# A minibinder on the surface of a PqqD family protein

The surface covered here belongs to a PqqD family protein from *Megasphaera elsdenii*. It combines strands bearing hydrophobic and charged side chains with a neighbouring group of helices. A 72-residue minibinder runs its N-terminal loop along those helices and lays its own helices across the strands. All structures and binding effects described here come from prediction, and none has been measured.

Target sequence: MNIVYKWMSSKKPIQLVIKCRKEGDFSIVYGKTLEICYLNKTSGLVLSLCNGKNSIADIRNYMLAHFEVEASELEDDLVNIIRDLQWKQMVVLEE

Starting binder: QPKEKLVRSAVGSRGGPDVPPRVVRAVRVLRDVLREALAAGSPEAFQAFERFFDLVSEELDRGMAAFEAAQQ

The predicted pose of the binder on its target:
């Protein structure tokens, strides 16, 4: 198990989104800190689940149920996705 | 039902999938228009930006003209 995932898994990310629209398989997102970014399909899905009530473990379990992916690969990807969304000021992590 | 394969995470971890040029261009234009709305600092400028955001898709050039008209 990824050590950062283990620490992160209980956190409940909250999106900071004002507007989001789909452009093909990508999402274009306008955030509360006046940032604009694009996200691929997987990152857009993760962001859509960041409602402050789903832990990152809940998001992992949802994605394992709906996608063909190895758990360890998904855990690594989730760490990277959440860190990227934090960097873009599109999420904050809560307990 | 067979599960769909997960699209791998983008940018900075493993190299992302190719981003269509229209998506890159849309974000660049939206950032420029938002910057202009911030410089204007008026509620009307922000409302015009938000309408422009909704139009960005296939109507970027038409949306730009609408934004400029709304700032007059």
């Amino acid at each position: 198990m990824n050590i950062v995932y283990k620490w992160m898994s209980s956190k409940k990310p909250i999106q900071l989104v004002i507007k989001c629209r789909k452009e093909g398989d990508f999402s274009i997102v306008y955030g509360k800190t006046l940032e604009i970014c694009y996200l691929n399909k997987t990152s857009g899905l993760v962001l859509s689940l960041c409602n402050g009530k789903n832990s990152i473990a809940d998001i992992r379990n949802y994605m394992l149920a709906h996608f063909e992916v190895e758990a360890s690969e998904l855990e690594d990807d989730l760490v990277n996705i959440i860190r990227d969304l934090q960097w873009k000021q599109m999420v904050v992590l809560e307990e | 039902q067979p599960k769909e394969k997960l699209v791998r995470s983008a940018v900075g971890s493993r190299g992302g999938p190719d981003v269509p040029p229209r998506v890159v261009r849309a974000v660049r234009v939206l950032r420029d228009v938002l910057r202009e709305a911030l410089a204007a600092g008026s509620p009307e400028a922000f409302q015009a930006f938000e309408r422009f955001f909704d139009l960005v898709s296939e109507e970027l050039d038409r949306g730009m003209a609408a934004f400029e008209a709304a700032q007059q």

Each candidate changes one binder residue in the template, the best design so far. The starting binder is the first template.

## 1. Val7→His

What does Val7→His do in the binder's N-terminal loop?

Result: Predicted affinity is about the same. Both residues hydrogen-bond through their backbone to target Thr42, and histidine adds packing against Asn40 without evident benefit. The backbone seems to do the work here. Val7 stays.

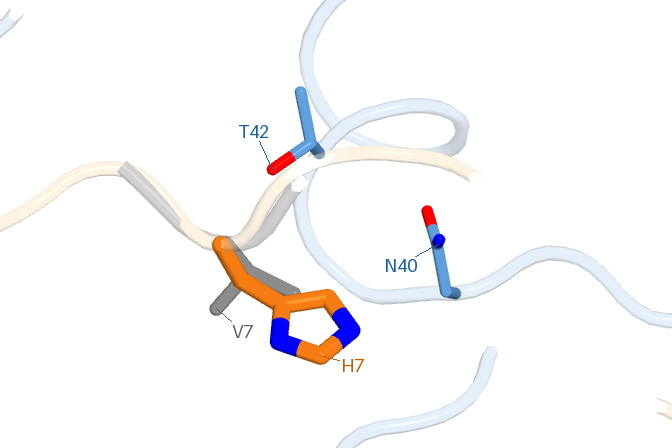
Val7→His beside target Asn40 and Thr42, with the old side chain gray, the new one orange and target residues blue. Only one of the repeated predictions is pictured each time, with dashes for its possible hydrogen bonds; only those that persist from model to model count as bonds in the text.

## 2. Val23→Arg

How does the binder's first helix respond to Val23→Arg?

Result: This candidate is a far poorer predicted binder. Valine packs against target Glu23, Phe26 and Tyr38. Arginine keeps Tyr38 and forms a salt bridge and a hydrogen bond with Glu23, but loses Phe26. Binder Val24 also leaves target Tyr38, and binder Val27 leaves Ile28. The long, charged side chain probably disrupts more hydrophobic packing than its salt bridge repays. The template is unchanged.

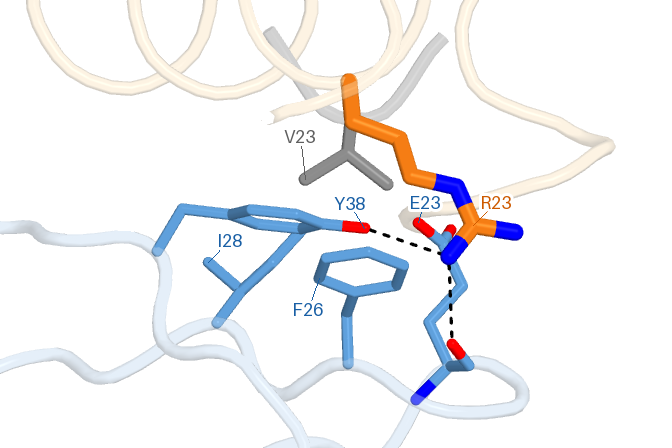
Val23→Arg with target Glu23, Phe26, Ile28 and Tyr38.

## 3. Leu34→Asp

Further along that helix, what follows from Leu34→Asp?

Result: Predicted affinity is lower. The binder's leucine rests on target Tyr30, Leu34 and Ile36, whereas aspartate misses Tyr30. Binder Val27 loses its packing on Ile36, and binder Arg31 its hydrogen bond to that residue's backbone. The likely cost is placing a carboxylate among hydrophobic groups, which new hydrogen bonds from the N-terminal loop do not offset. The leucine is kept.

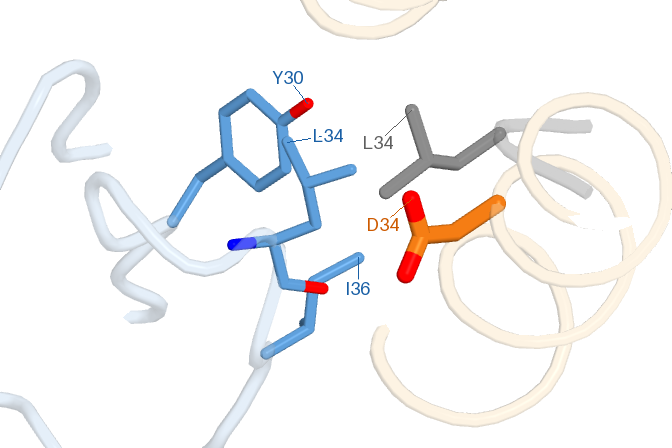
Binder Leu34→Asp with target Tyr30, Leu34 and Ile36.

## 4. Asp18→Val

Does Asp18→Val, in the loop before the first helix, make a difference?

Result: The candidate is a poorer predicted binder. Either residue only grazes target Phe26, so direct contacts do not explain this. Elsewhere, binder Val23 loses Phe26, binder Phe53 loses Cys20, and target Glu23 loses its hydrogen bond with binder Ser57 while coming near the like-charged binder Asp61. An indirect shift in the pose is possible. Asp18 remains.

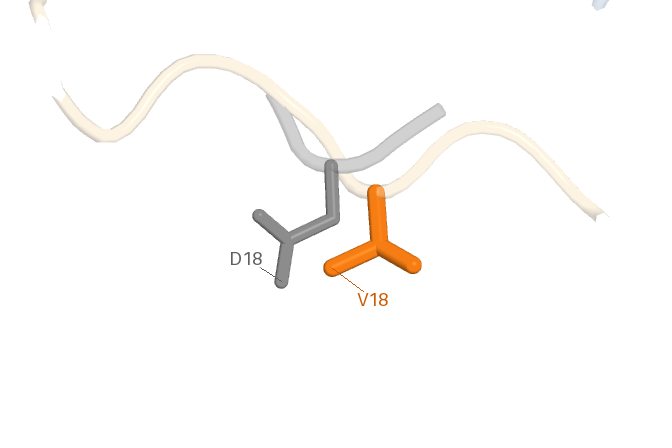
Asp18→Val, with no target residue close enough to be drawn.

## 5. Leu6→Tyr

What happens with Leu6→Tyr, near the binder's N-terminus?

Result: Predicted affinity is higher. Leucine packs on target Thr42, Met63, Phe67 and Val69. Tyrosine gives up Met63 but reaches Leu74 and Asp77, hydrogen-bonding to the latter. Binder Ser9 also gains hydrogen bonds to Asp77, and binder Glu4 one to the backbone of target His66. A ring with a polar tip plausibly suits this hydrophobic pocket with an acidic rim. This candidate becomes the template.

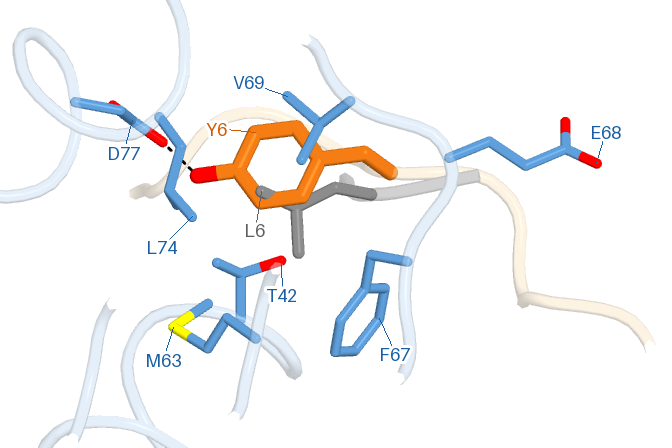
Leu6→Tyr among target Thr42, Met63, Phe67, Val69, Leu74 and Asp77.

## 6. Val7→Leu

Next door, how does Val7→Leu fare?

Result: Predicted binding is essentially unchanged. Leucine makes the same backbone hydrogen bond to target Thr42 and adds nothing. Like histidine earlier, it suggests that this side chain matters little. The template keeps valine.

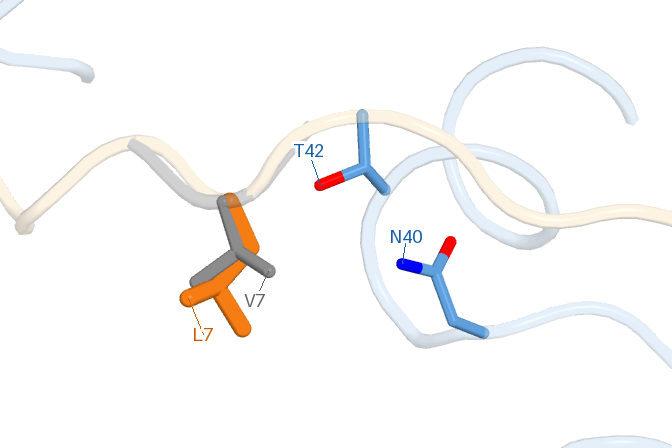
Val7→Leu near target Asn40 and Thr42.

## 7. Ser9→Tyr

What comes of Ser9→Tyr in the same loop?

Result: The candidate is neither a better nor a poorer predicted binder. Serine hydrogen-bonds to target Asp77 and packs on Ile81. Tyrosine trades those hydrogen bonds for one to Asn80 and packs on Thr42, Asp77, Asn80 and Ile81, while binder Tyr6 loses its packing on Asp77. Gains and losses appear to cancel, and Ser9 stays.

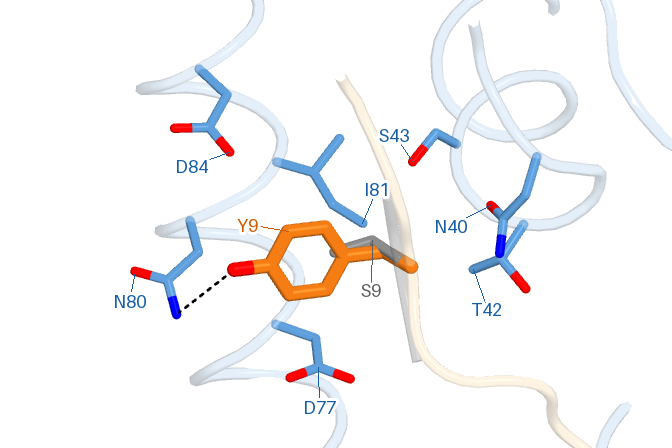
Ser9→Tyr with target Thr42, Asp77, Asn80 and Ile81.

## 8. Ser13→Met

And Ser13→Met, further along the loop?

Result: Predicted affinity holds about level. Serine only brushes target Ile36, Tyr38 and Lys88, whereas methionine packs on Cys37. Binder Val11 shifts from target Leu39 to Cys37, and binder Arg31 loses its hydrogen bond to Ile36. Contacts seem to be rearranged more than strengthened. The change is not carried forward.

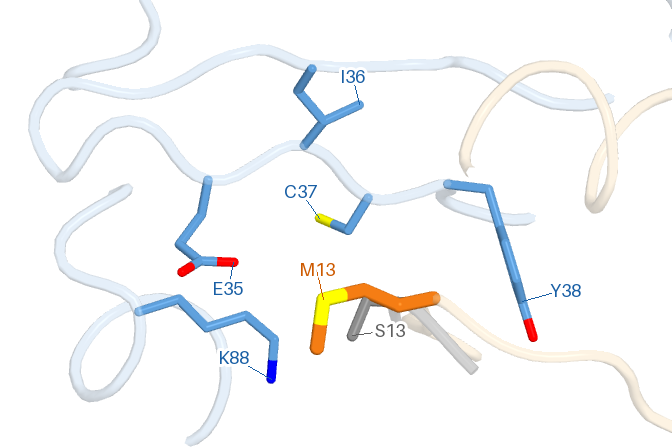
Ser13→Met near target Ile36, Cys37, Tyr38 and Lys88.

## 9. Glu4→Gly

What is the effect of Glu4→Gly, which removes a side chain from the loop?

Result: There is no clear change in predicted affinity. Glycine loses glutamate's packing on target Phe67 but preserves the backbone hydrogen bonds to His66 and Glu68. That pairing is probably the position's main contribution. Glu4 is retained.

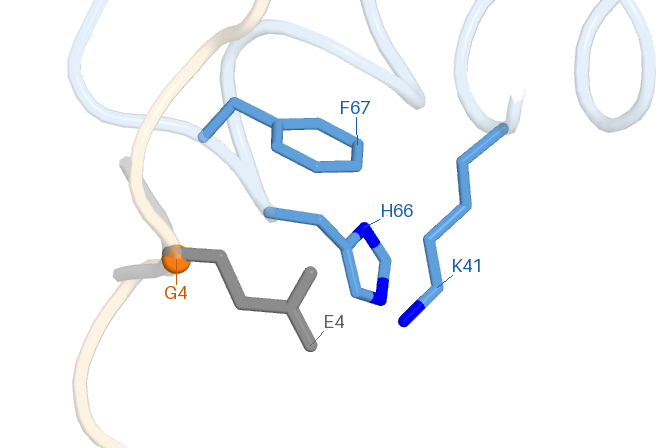
Glu4→Gly beside target Lys41, His66 and Phe67.

## 10. Arg8→Asn

How does the loop respond to Arg8→Asn?

Result: A poorer predicted binder emerges. In the template, arginine's backbone hydrogen-bonds to target Asn40. Asparagine loses that bond and only skims Glu73 and Asp77. Binder Ser9 also loses its hydrogen bonds to Asp77, and binder Ala10 its backbone pairing with Asn40. Arginine may help position the whole stretch, perhaps through attraction to the nearby acids. It stays in the template.

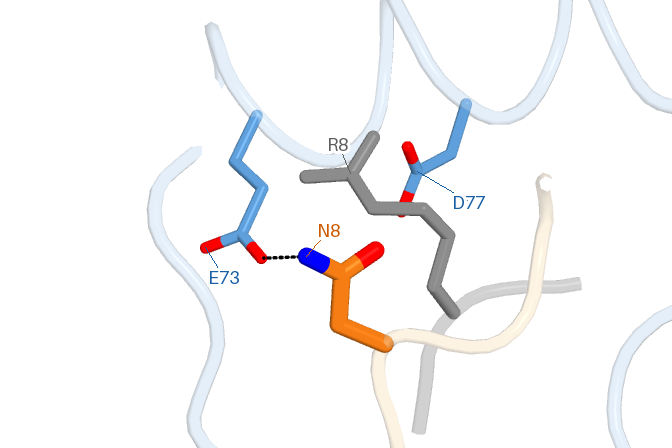
Arg8→Asn with target Glu73 and Asp77.

## 11. Leu60→Phe

In the binder's third helix, what does Leu60→Phe do?

Result: This candidate is a far better predicted binder. Leucine has no lasting contact with the target, whereas phenylalanine packs on Arg21, and aromatic faces generally pair well with arginine's flat, charged end. Distant contacts shift too: binder Ser9 gains target Thr42 and Ser43 and binder Val11 gains Cys37, while the first helix sheds some packing. The benefit may therefore include a resettled pose. The new template carries both Tyr6 and Phe60.

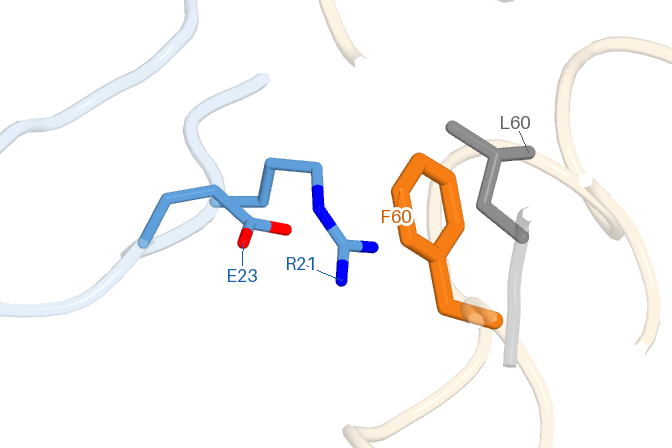
Leu60→Phe with target Arg21 and Glu23, the old binder laid onto the new pose.

## 12. Val19→Asp

What about Val19→Asp, just before the first helix?

Result: Predicted affinity is lower. Valine packs on target Phe26 and Tyr38. Aspartate keeps Tyr38 and hydrogen-bonds to it, but loses Phe26. The backbone hydrogen bond to Tyr38 also passes from binder Arg14 to Gly15. A polar bond seems a poor substitute for hydrophobic cover over these rings. Val19 stays.

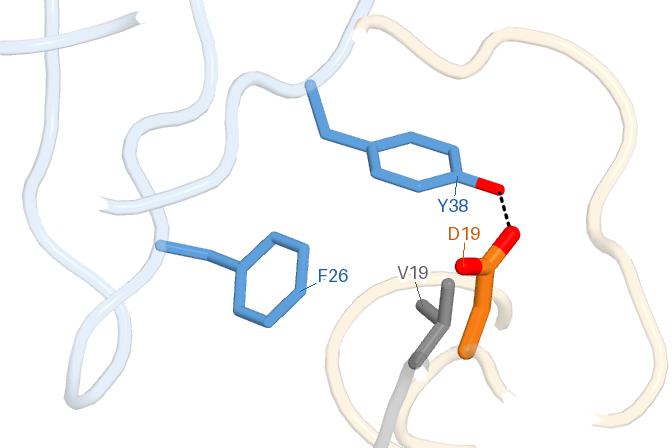
Val19→Asp against target Phe26 and Tyr38.

## 13. Arg14→Leu

Does Arg14→Leu, which removes a charge from the loop, alter the picture?

Result: Predicted binding stays much the same. Both residues hydrogen-bond to target Tyr38 through the backbone, which likely explains the tolerance. Binder Val11 loses target Leu39 and binder Leu30 loses Ile28, at no evident cost. The template keeps Arg14.

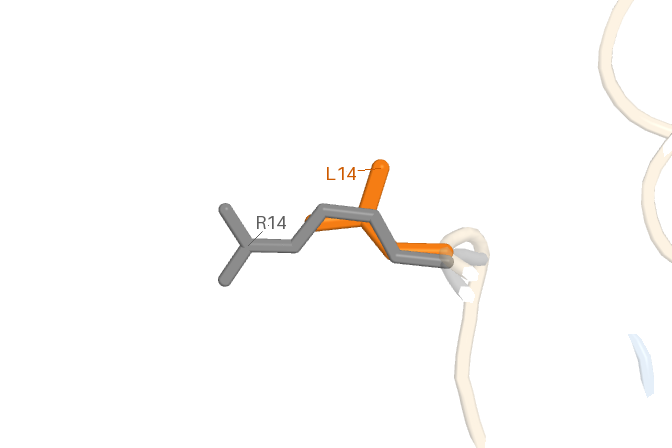
Arg14→Leu, with no target residue near enough to be shown.

## 14. Val19→Ala

Returning to binder position 19, how does Val19→Ala fare?

Result: The candidate is a poorer predicted binder. Alanine still touches target Phe26 and Tyr38, and binder Phe46 gains Tyr30, so the contacts alone do not explain the loss. Taken with aspartate, it suggests that the site needs more hydrophobic surface than either replacement offers. Valine is kept.

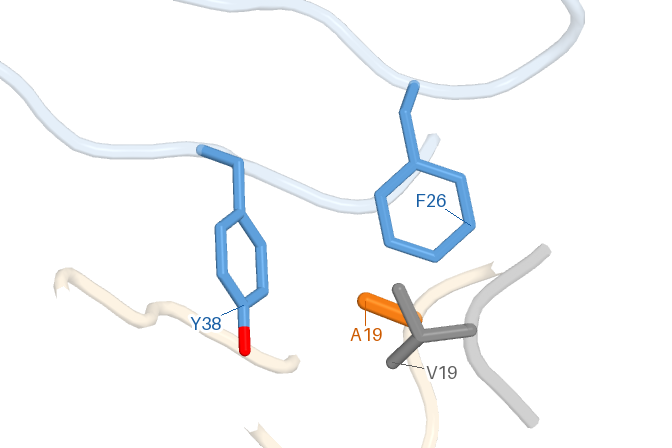
Val19→Ala against target Phe26 and Tyr38.

## 15. Phe53→His

In the binder's second helix, what follows from Phe53→His?

Result: Lower affinity is predicted. Phenylalanine packs on target Lys19, Cys20, Arg21, Ile28 and Tyr30, with a backbone hydrogen bond to Arg21. Histidine preserves all of this except Ile28. Its smaller, more polar ring probably fills the hollow less well. Phe53 remains.

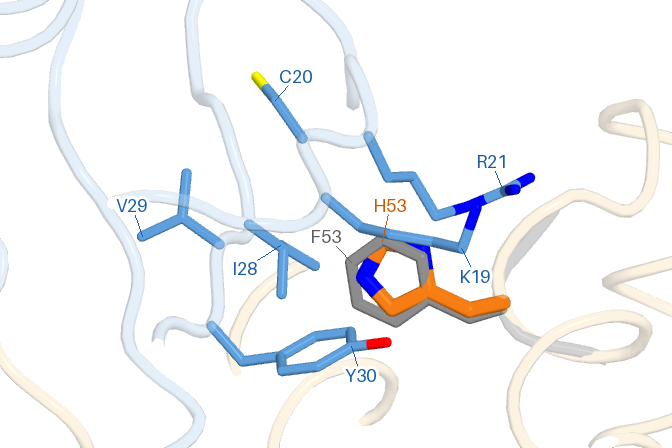
Phe53→His among target Lys19, Cys20, Arg21, Ile28 and Tyr30.

## 16. Phe60→His

What does Phe60→His do in the third helix?

Result: This is a poorer predicted binder than the template. Phenylalanine's packing on target Arg21 disappears, and histidine finds no stable partner. Binder Leu30 also loses target Ile28. Since leucine likewise misses Arg21, the site seems to favor a large, nonpolar aromatic face. Phe60 stays.

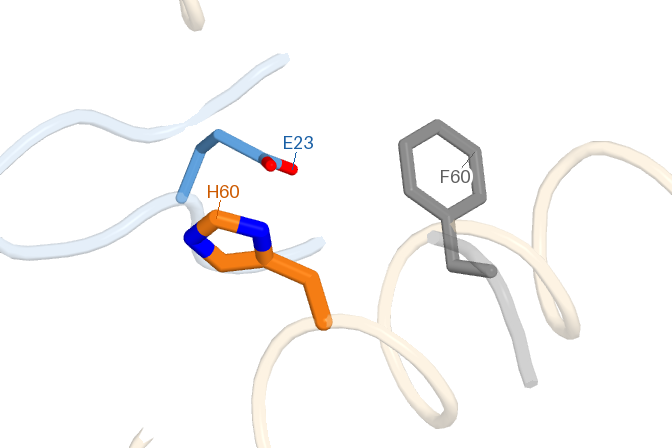
Phe60→His near target Glu23, the old binder laid onto the new pose.

## The final design

The best design carries Leu6→Tyr/Leu60→Phe. It is a far better predicted binder than the starting one, and its interface is modelled with confidence.

Final binder: QPKEKYVRSAVGSRGGPDVPPRVVRAVRVLRDVLREALAAGSPEAFQAFERFFDLVSEEFDRGMAAFEAAQQ

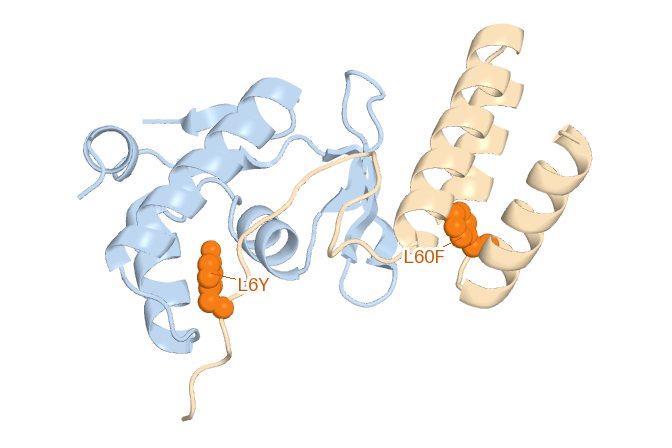
The whole final complex, with the target pale blue, the binder pale orange and side chains that differ from the start as orange spheres.

## What this target wants from a binder

The predictions favor aromatic side chains at three binder positions: Tyr6 between target Phe67, Val69, Leu74 and Asp77; Phe53 in the hollow by Ile28 and Tyr30; and Phe60 against Arg21.

Across the strands they favor hydrophobic cover, with binder Val19 and Val23 over target Phe26 and Tyr38, and binder Leu34 against target Leu34 and Ile36.

The binder's loop relies heavily on backbone hydrogen bonds, and positions 4, 7, 9, 13 and 14 tolerate the changes tried. Arg8 and Asp18 are worth keeping, although their effects look indirect.

The predictions argue against putting charge into the hydrophobic patches, even for a new salt bridge or hydrogen bond, against shrinking Val19, and against replacing Phe53 or Phe60 with histidine.